Interviewer: How does a nanobody grip a site that mixes a strand's polar backbone with greasy side chains and loops? The target is the plant cytosolic iron-sulfur protein assembly protein CIAO1 homolog.

Target: MENSDCEAQFAEGNIELKELQTLEGHTDRVWSVAWKPGSAAAPPTLSSCSGDKTIRIWQMNPSTGLFHCKEVLDETHTRTVRSCAWSPNGEFLATASFDATTAIWKQVGDEYEVVTTLEVLCY

Starting nanobody: QLQLVESGGGLVQAGGSLRLSCTASGSADMMGWFRQGPGKEREFVAVITVPFGSTYYVDSVKGRFTISRDNAKNTLYLQMNSLKSEDTAVYYCAAFVLRGASIYLYWGKGTRVTVSS

The two are predicted to dock like this:
């Protein structure tokens, strides 16, 4: 009983109007989401940054159109990550934090590494 | 509410071409095409991002299909060349709208493409 009613509600609630996916995994407010500028070689990719001090990398599953978390970029910022921005060619990701730093990340294989950290002067 | 209206479907012989169009009533962050063949689940075909125009295709259509967008007309296109019988499907326009940490996926009603031998 419950499954069939829930299934109908899931199907009807979002097929005619829209479907909703929430990027799950962050444990605090998500401040920014940014599209990775891309080559045609990889599925669409997003970054998200959060008050939980992490950045997450999400990639579309071509079979479903849903995004799944590929990597958690953690243990770098000590306070809220307020924004994230990709370089125009997508090779680098900049992450700015209330810890007064901006980390520059580069993708190496399937993982991201911090290649430098910039101290942000107070404005 | 984002509305999507597809057009351009029809009957075409194998090896032929069709161009699908999809007009959106509002802005989206990414748009694309999915298709559902007889007795099959809906599957991805192609997407294009709005900010950068980055494209991605399923392998089976690479080199034959081209996705593009006219920003001024808010219209998405799919140029389908070298059509095969396997391309027979209802083609759905899709729009992805980011709101905070949520992704809203809107669907059109679809346009039918039939590829005859």

Designer: It has to combine hydrogen bonding with nonpolar fit. Every structure and binding effect here is computed, not measured. Mutations are always in the binder, and numbering is sequential along each chain, following no antibody scheme.

Interviewer: What does leucine 105 to isoleucine do?

Designer: By the model, binding is about as likely. The backbone hydrogen bond to target Glu19 survives, and the lost packing against that residue seems dispensable. Leucine stays.

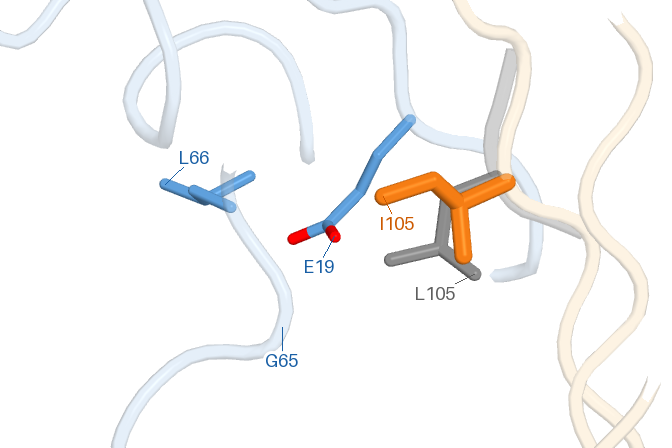
Leucine 105 to isoleucine, with the old side chain gray, the new orange, and target Glu19, Gly65 and Leu66 blue. Dashes in these pictures mark polar contacts in a single prediction; the text follows the consensus of the predictions, so the two can differ.

Interviewer: And phenylalanine 52 to histidine?

Designer: The predicted chance of binding hardly moves. Either ring rests against target Pro37, and phenylalanine remains.

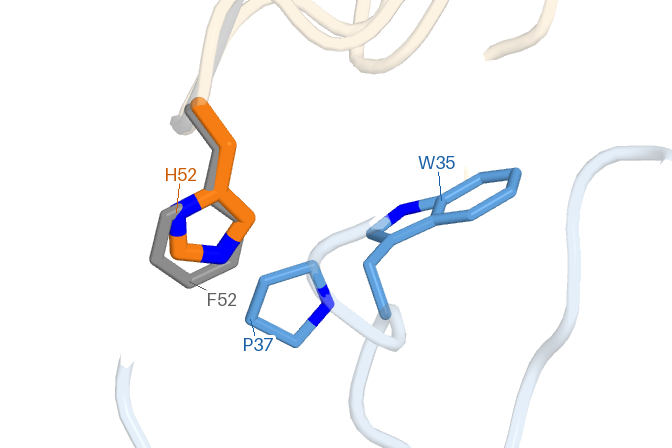
Phenylalanine 52 to histidine, beside target Trp35 and Pro37.

Interviewer: Tyrosine 104 to arginine, with tyrosine 106 to tryptophan?

Designer: That variant is less likely to bind, by the model. Both tyrosines lie against target Lys18. Trp106 preserves its contact, but Arg104 keeps only target Leu20. A positive charge near lysine may be unfavorable, though neither mutation is isolated.

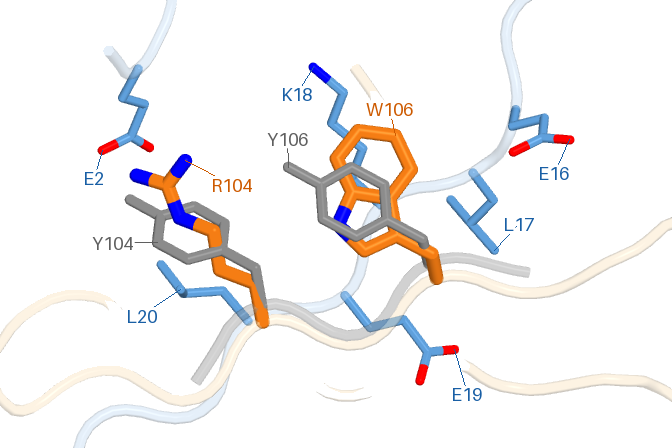
Tyrosine 104 to arginine and tyrosine 106 to tryptophan, along target Glu16 through Leu20.

Interviewer: Leucine 105 to aspartate?

Designer: The model makes binding less likely. The backbone bond and packing with target Glu19 disappear, and binder Phe96 loses target Phe67. Repulsion between aspartate and glutamate could be disturbing the strand pairing.

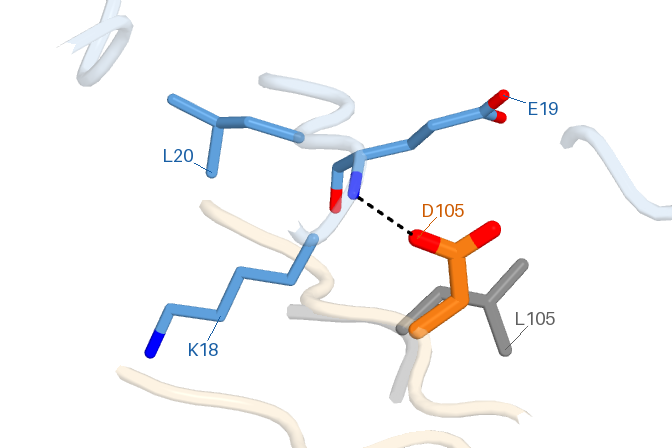
Leucine 105 to aspartate, near target Lys18, Glu19 and Leu20.

Interviewer: What about isoleucine 103 to leucine?

Designer: It is predicted to be less likely to bind. Leucine retains the backbone bond to target Gln21 and contact with Phe67, but leans on Gln21 instead of Leu23. Isoleucine's branching probably fits better between the target's two nonpolar side chains.

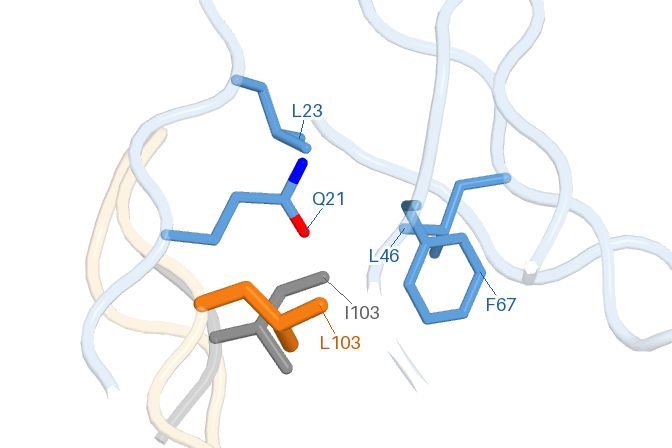
Isoleucine 103 to leucine, among target Gln21, Leu23 and Phe67.

Interviewer: Tyrosine 104 to arginine, with leucine 105 to asparagine?

Designer: Binding becomes less likely in the model. Asn105 keeps leucine's contacts with target Glu19, while Arg104 again loses target Lys18. That casts suspicion on arginine without clearing asparagine.

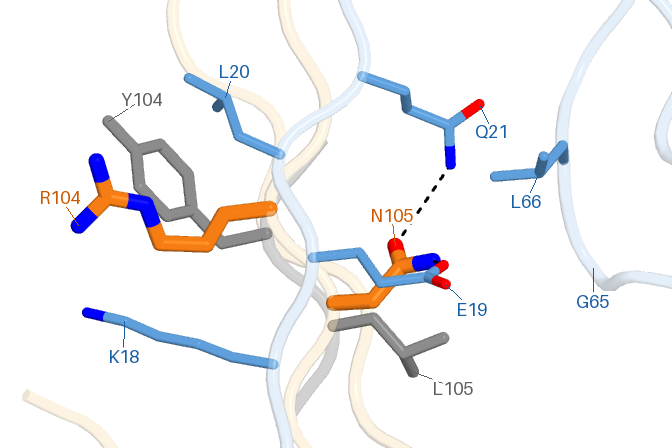
Tyrosine 104 to arginine and leucine 105 to asparagine, along target Lys18 through Gln21.

Interviewer: Isoleucine 103 to threonine, with tyrosine 104 to serine?

Designer: This variant is far less likely to bind, by the model. Thr103 adds a hydrogen bond to target Gln21's backbone but gives up Leu23 and Phe67, and Ser104 only grazes the target strand. The extra bond apparently cannot replace so much packing.

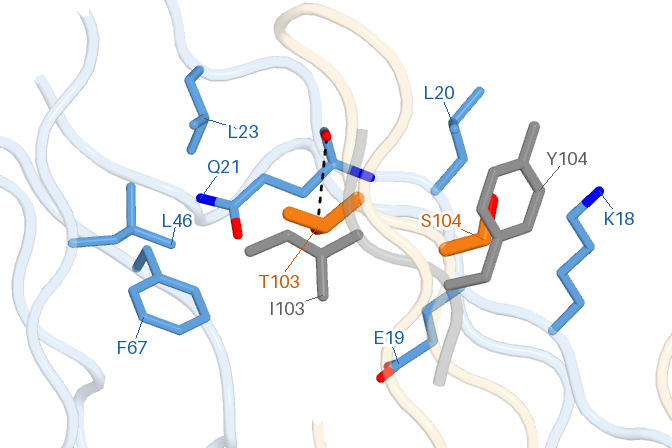
Isoleucine 103 to threonine and tyrosine 104 to serine, with target Lys18, Leu20, Gln21, Leu23 and Phe67.

Interviewer: Alanine 101 to isoleucine, with serine 102 to lysine?

Designer: The model finds this more likely to bind, so it replaces the start as the best design so far. Ile101 keeps the backbone bond to target Leu23 and contact with Val30, and also reaches Thr22. Lys102 trades a hydrogen bond to target Thr22 for packing against Leu20. Either larger side chain could help by covering more surface.

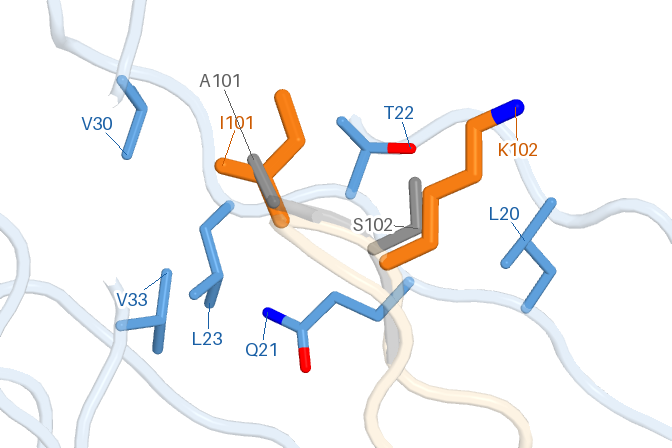
Alanine 101 to isoleucine and serine 102 to lysine, with target Leu20, Thr22, Leu23 and Val30.

Interviewer: From there, methionine 30 to leucine?

Designer: Binding is predicted to be about equally likely. Both nonpolar side chains touch target Trp35 and Pro44, and the mutation is not carried forward.

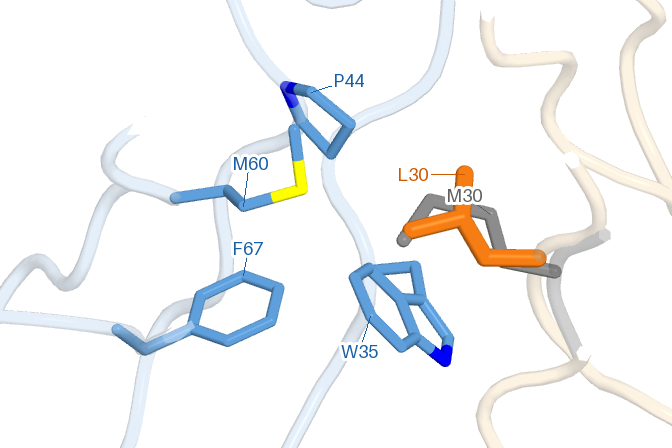
Methionine 30 to leucine, beside target Trp35 and Pro44.

Interviewer: Threonine 49 to isoleucine?

Designer: That is more likely to bind, by the model, and becomes the best design so far. Threonine has no consistent partner, whereas isoleucine meets target Trp35, whose broad ring plausibly suits a hydrocarbon neighbor.

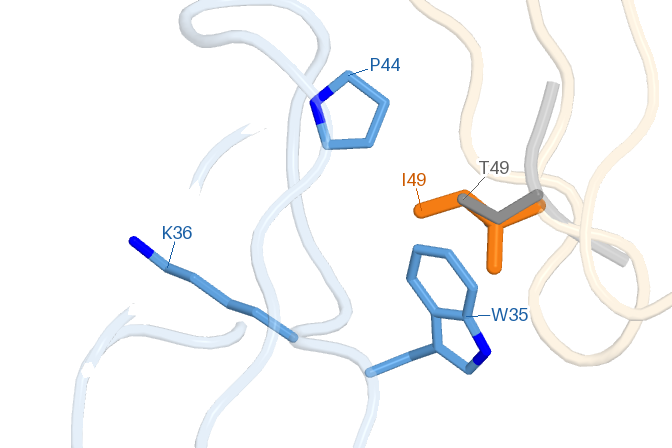
Threonine 49 to isoleucine, near target Trp35, Lys36 and Pro44.

Interviewer: Leucine 98 to tyrosine, with leucine 105 to glutamate?

Designer: The model rates binding far less likely. Tyr98 keeps target Trp35 but exchanges Val33 for Leu46 and Phe67. Position 105's backbone bond moves from target Glu19 to Lys18, while binder Trp107 loses its backbone bond to target Leu17 and binder Phe96 leaves target Phe67. The strand pairing seems disrupted, perhaps by bulk, charge or both.

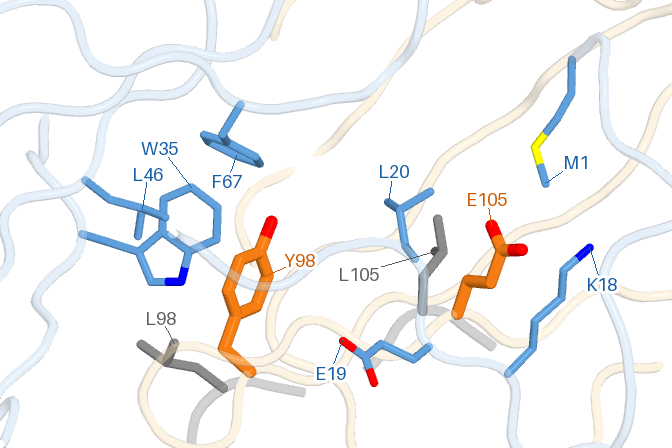
Leucine 98 to tyrosine and leucine 105 to glutamate, with target Lys18, Glu19, Trp35 and Phe67.

Interviewer: Tyrosine 56 to valine, with leucine 105 to alanine?

Designer: The pair is far less likely to bind, the model says. Valine loses tyrosine's hold on target Ala42, Pro43 and Pro44, and Ala105 pairs with target Lys18 instead of Glu19. The nanobody shifts, and its Ser54 loses a hydrogen bond to target Gly38. New contacts, including a salt bridge from binder Lys102 to target Glu19, apparently do not compensate.

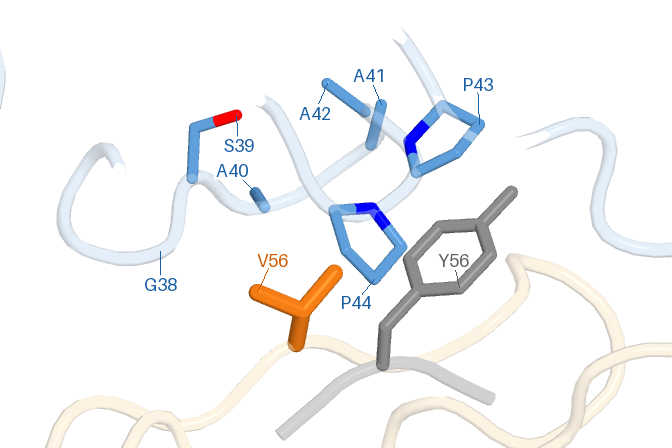
Tyrosine 56 to valine, beside target Gly38 through Pro44.

Interviewer: Methionine 30 to leucine, with phenylalanine 96 to tryptophan?

Designer: Binding is more likely, by the model, and both join the best design so far. Trp96 leaves target Phe67, reaches Met60 and hydrogen bonds to Gly65's backbone, which phenylalanine's ring cannot do. Leu30 picks up target Phe67. Among other adjustments, binder Asp29 gains a hydrogen bond to target Trp35, while binder Ile49 loses that ring. Leu30 alone made little difference earlier, suggesting that tryptophan or the combination matters.

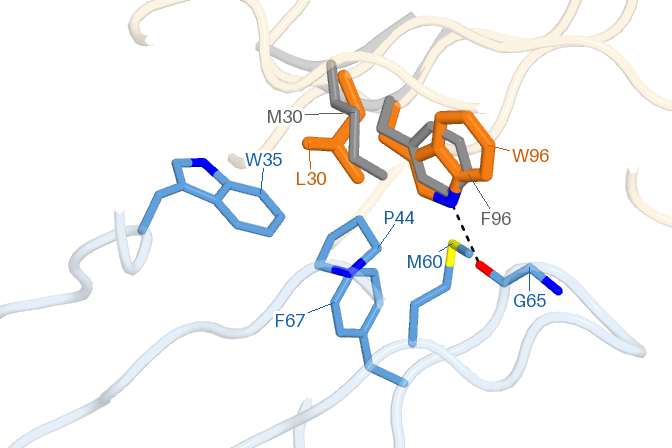
Methionine 30 to leucine and phenylalanine 96 to tryptophan, with target Trp35, Met60, Gly65 and Phe67.

Interviewer: Tyrosine 56 to phenylalanine, with leucine 105 to isoleucine?

Designer: The modelled likelihood of binding stays about level, so neither is kept. Phe56 still covers target Ala41, Ala42 and Pro43, implying that the hydroxyl is optional. Ile105 holds the backbone bond to target Glu19, though packing against Glu19 and Gly65 falls away.

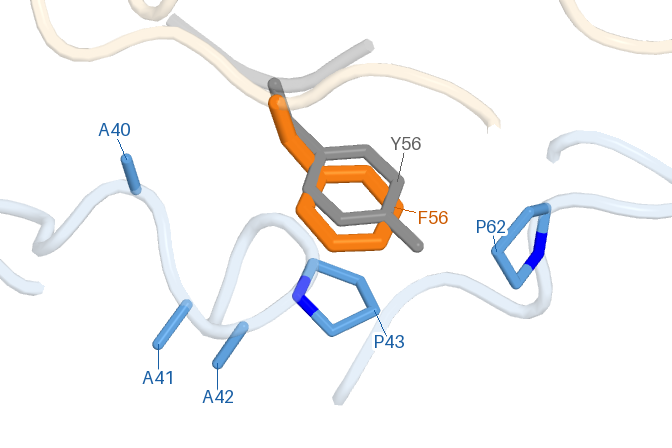
Tyrosine 56 to phenylalanine, near target Ala41, Ala42 and Pro43.

Interviewer: Tyrosine 104 to aspartate?

Designer: It is about as likely to bind, by the model. Aspartate loses target Leu20 but forms a salt bridge with target Lys18, which may offset the loss. Tyrosine stays.

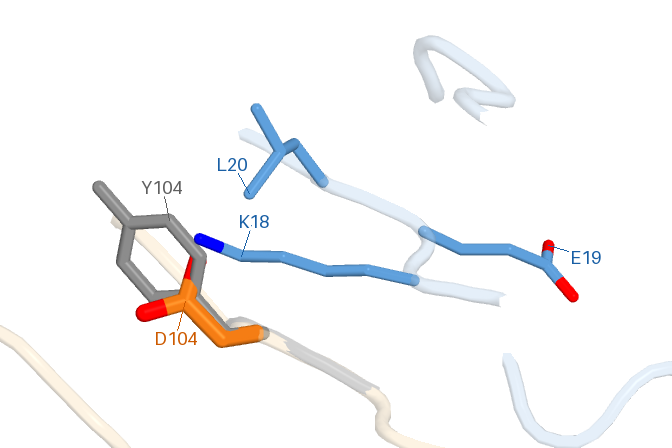
Tyrosine 104 to aspartate, beside target Lys18, Glu19 and Leu20.

Interviewer: Isoleucine 49 to glutamate, with isoleucine 103 to glutamate?

Designer: The prediction is that binding is less likely. The glutamates hydrogen bond to the target backbone, at Gly38 and Phe67 respectively, but Glu49 loses target Pro44 and Glu103 loses target Leu23. Placing charges against these nonpolar surfaces probably costs more than the bonds return.

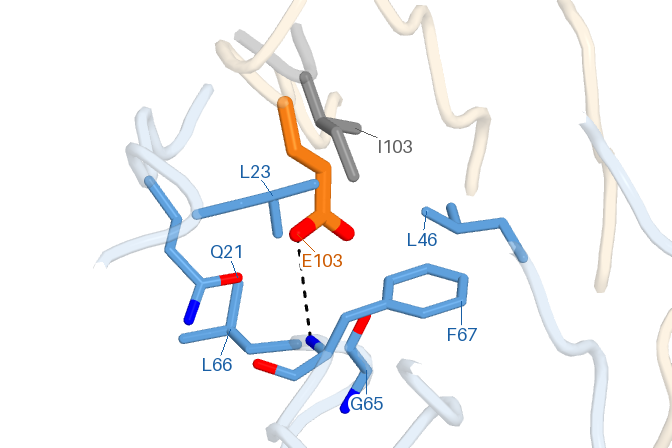
Isoleucine 103 to glutamate, among target Gln21, Leu23, Leu66 and Phe67.

Interviewer: Which design ranks highest overall?

Designer: The one carrying Leu30, Ile49, Trp96, Ile101 and Lys102. By the model, it is far more likely to bind than the start, and its interface is predicted with confidence.

Its sequence: QLQLVESGGGLVQAGGSLRLSCTASGSADLMGWFRQGPGKEREFVAVIIVPFGSTYYVDSVKGRFTISRDNAKNTLYLQMNSLKSEDTAVYYCAAWVLRGIKIYLYWGKGTRVTVSS

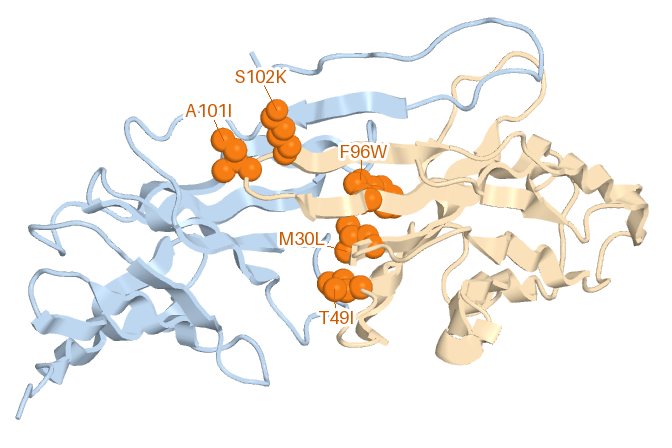
The whole complex, with the target pale blue, the binder pale orange and side chains that differ from the start as orange spheres.

Interviewer: What does this target want from a binder?

Designer: The predictions favor backbone pairing from binder positions 101, 103, 105 and 107 to target Leu23, Gln21, Glu19 and Leu17. Along that binder strand, they favor Ile101 together with Lys102, isoleucine at 103, and leucine or isoleucine at 105. Position 104 accepts tyrosine or aspartate beside target Lys18.

Elsewhere, they favor nonpolar side chains at binder positions 30, 49 and 98 around target Trp35 and Pro44, an aromatic ring at 56 against the target's alanine and proline loop, and Trp96, alongside Leu30, bonding to target Gly65. They disfavor leucine at 103 and aspartate at 105. Judging only from paired mutations, they also argue against arginine at 104, swapping nonpolar packing for polar groups at 49 or 103, and changes that shift the strand pairing.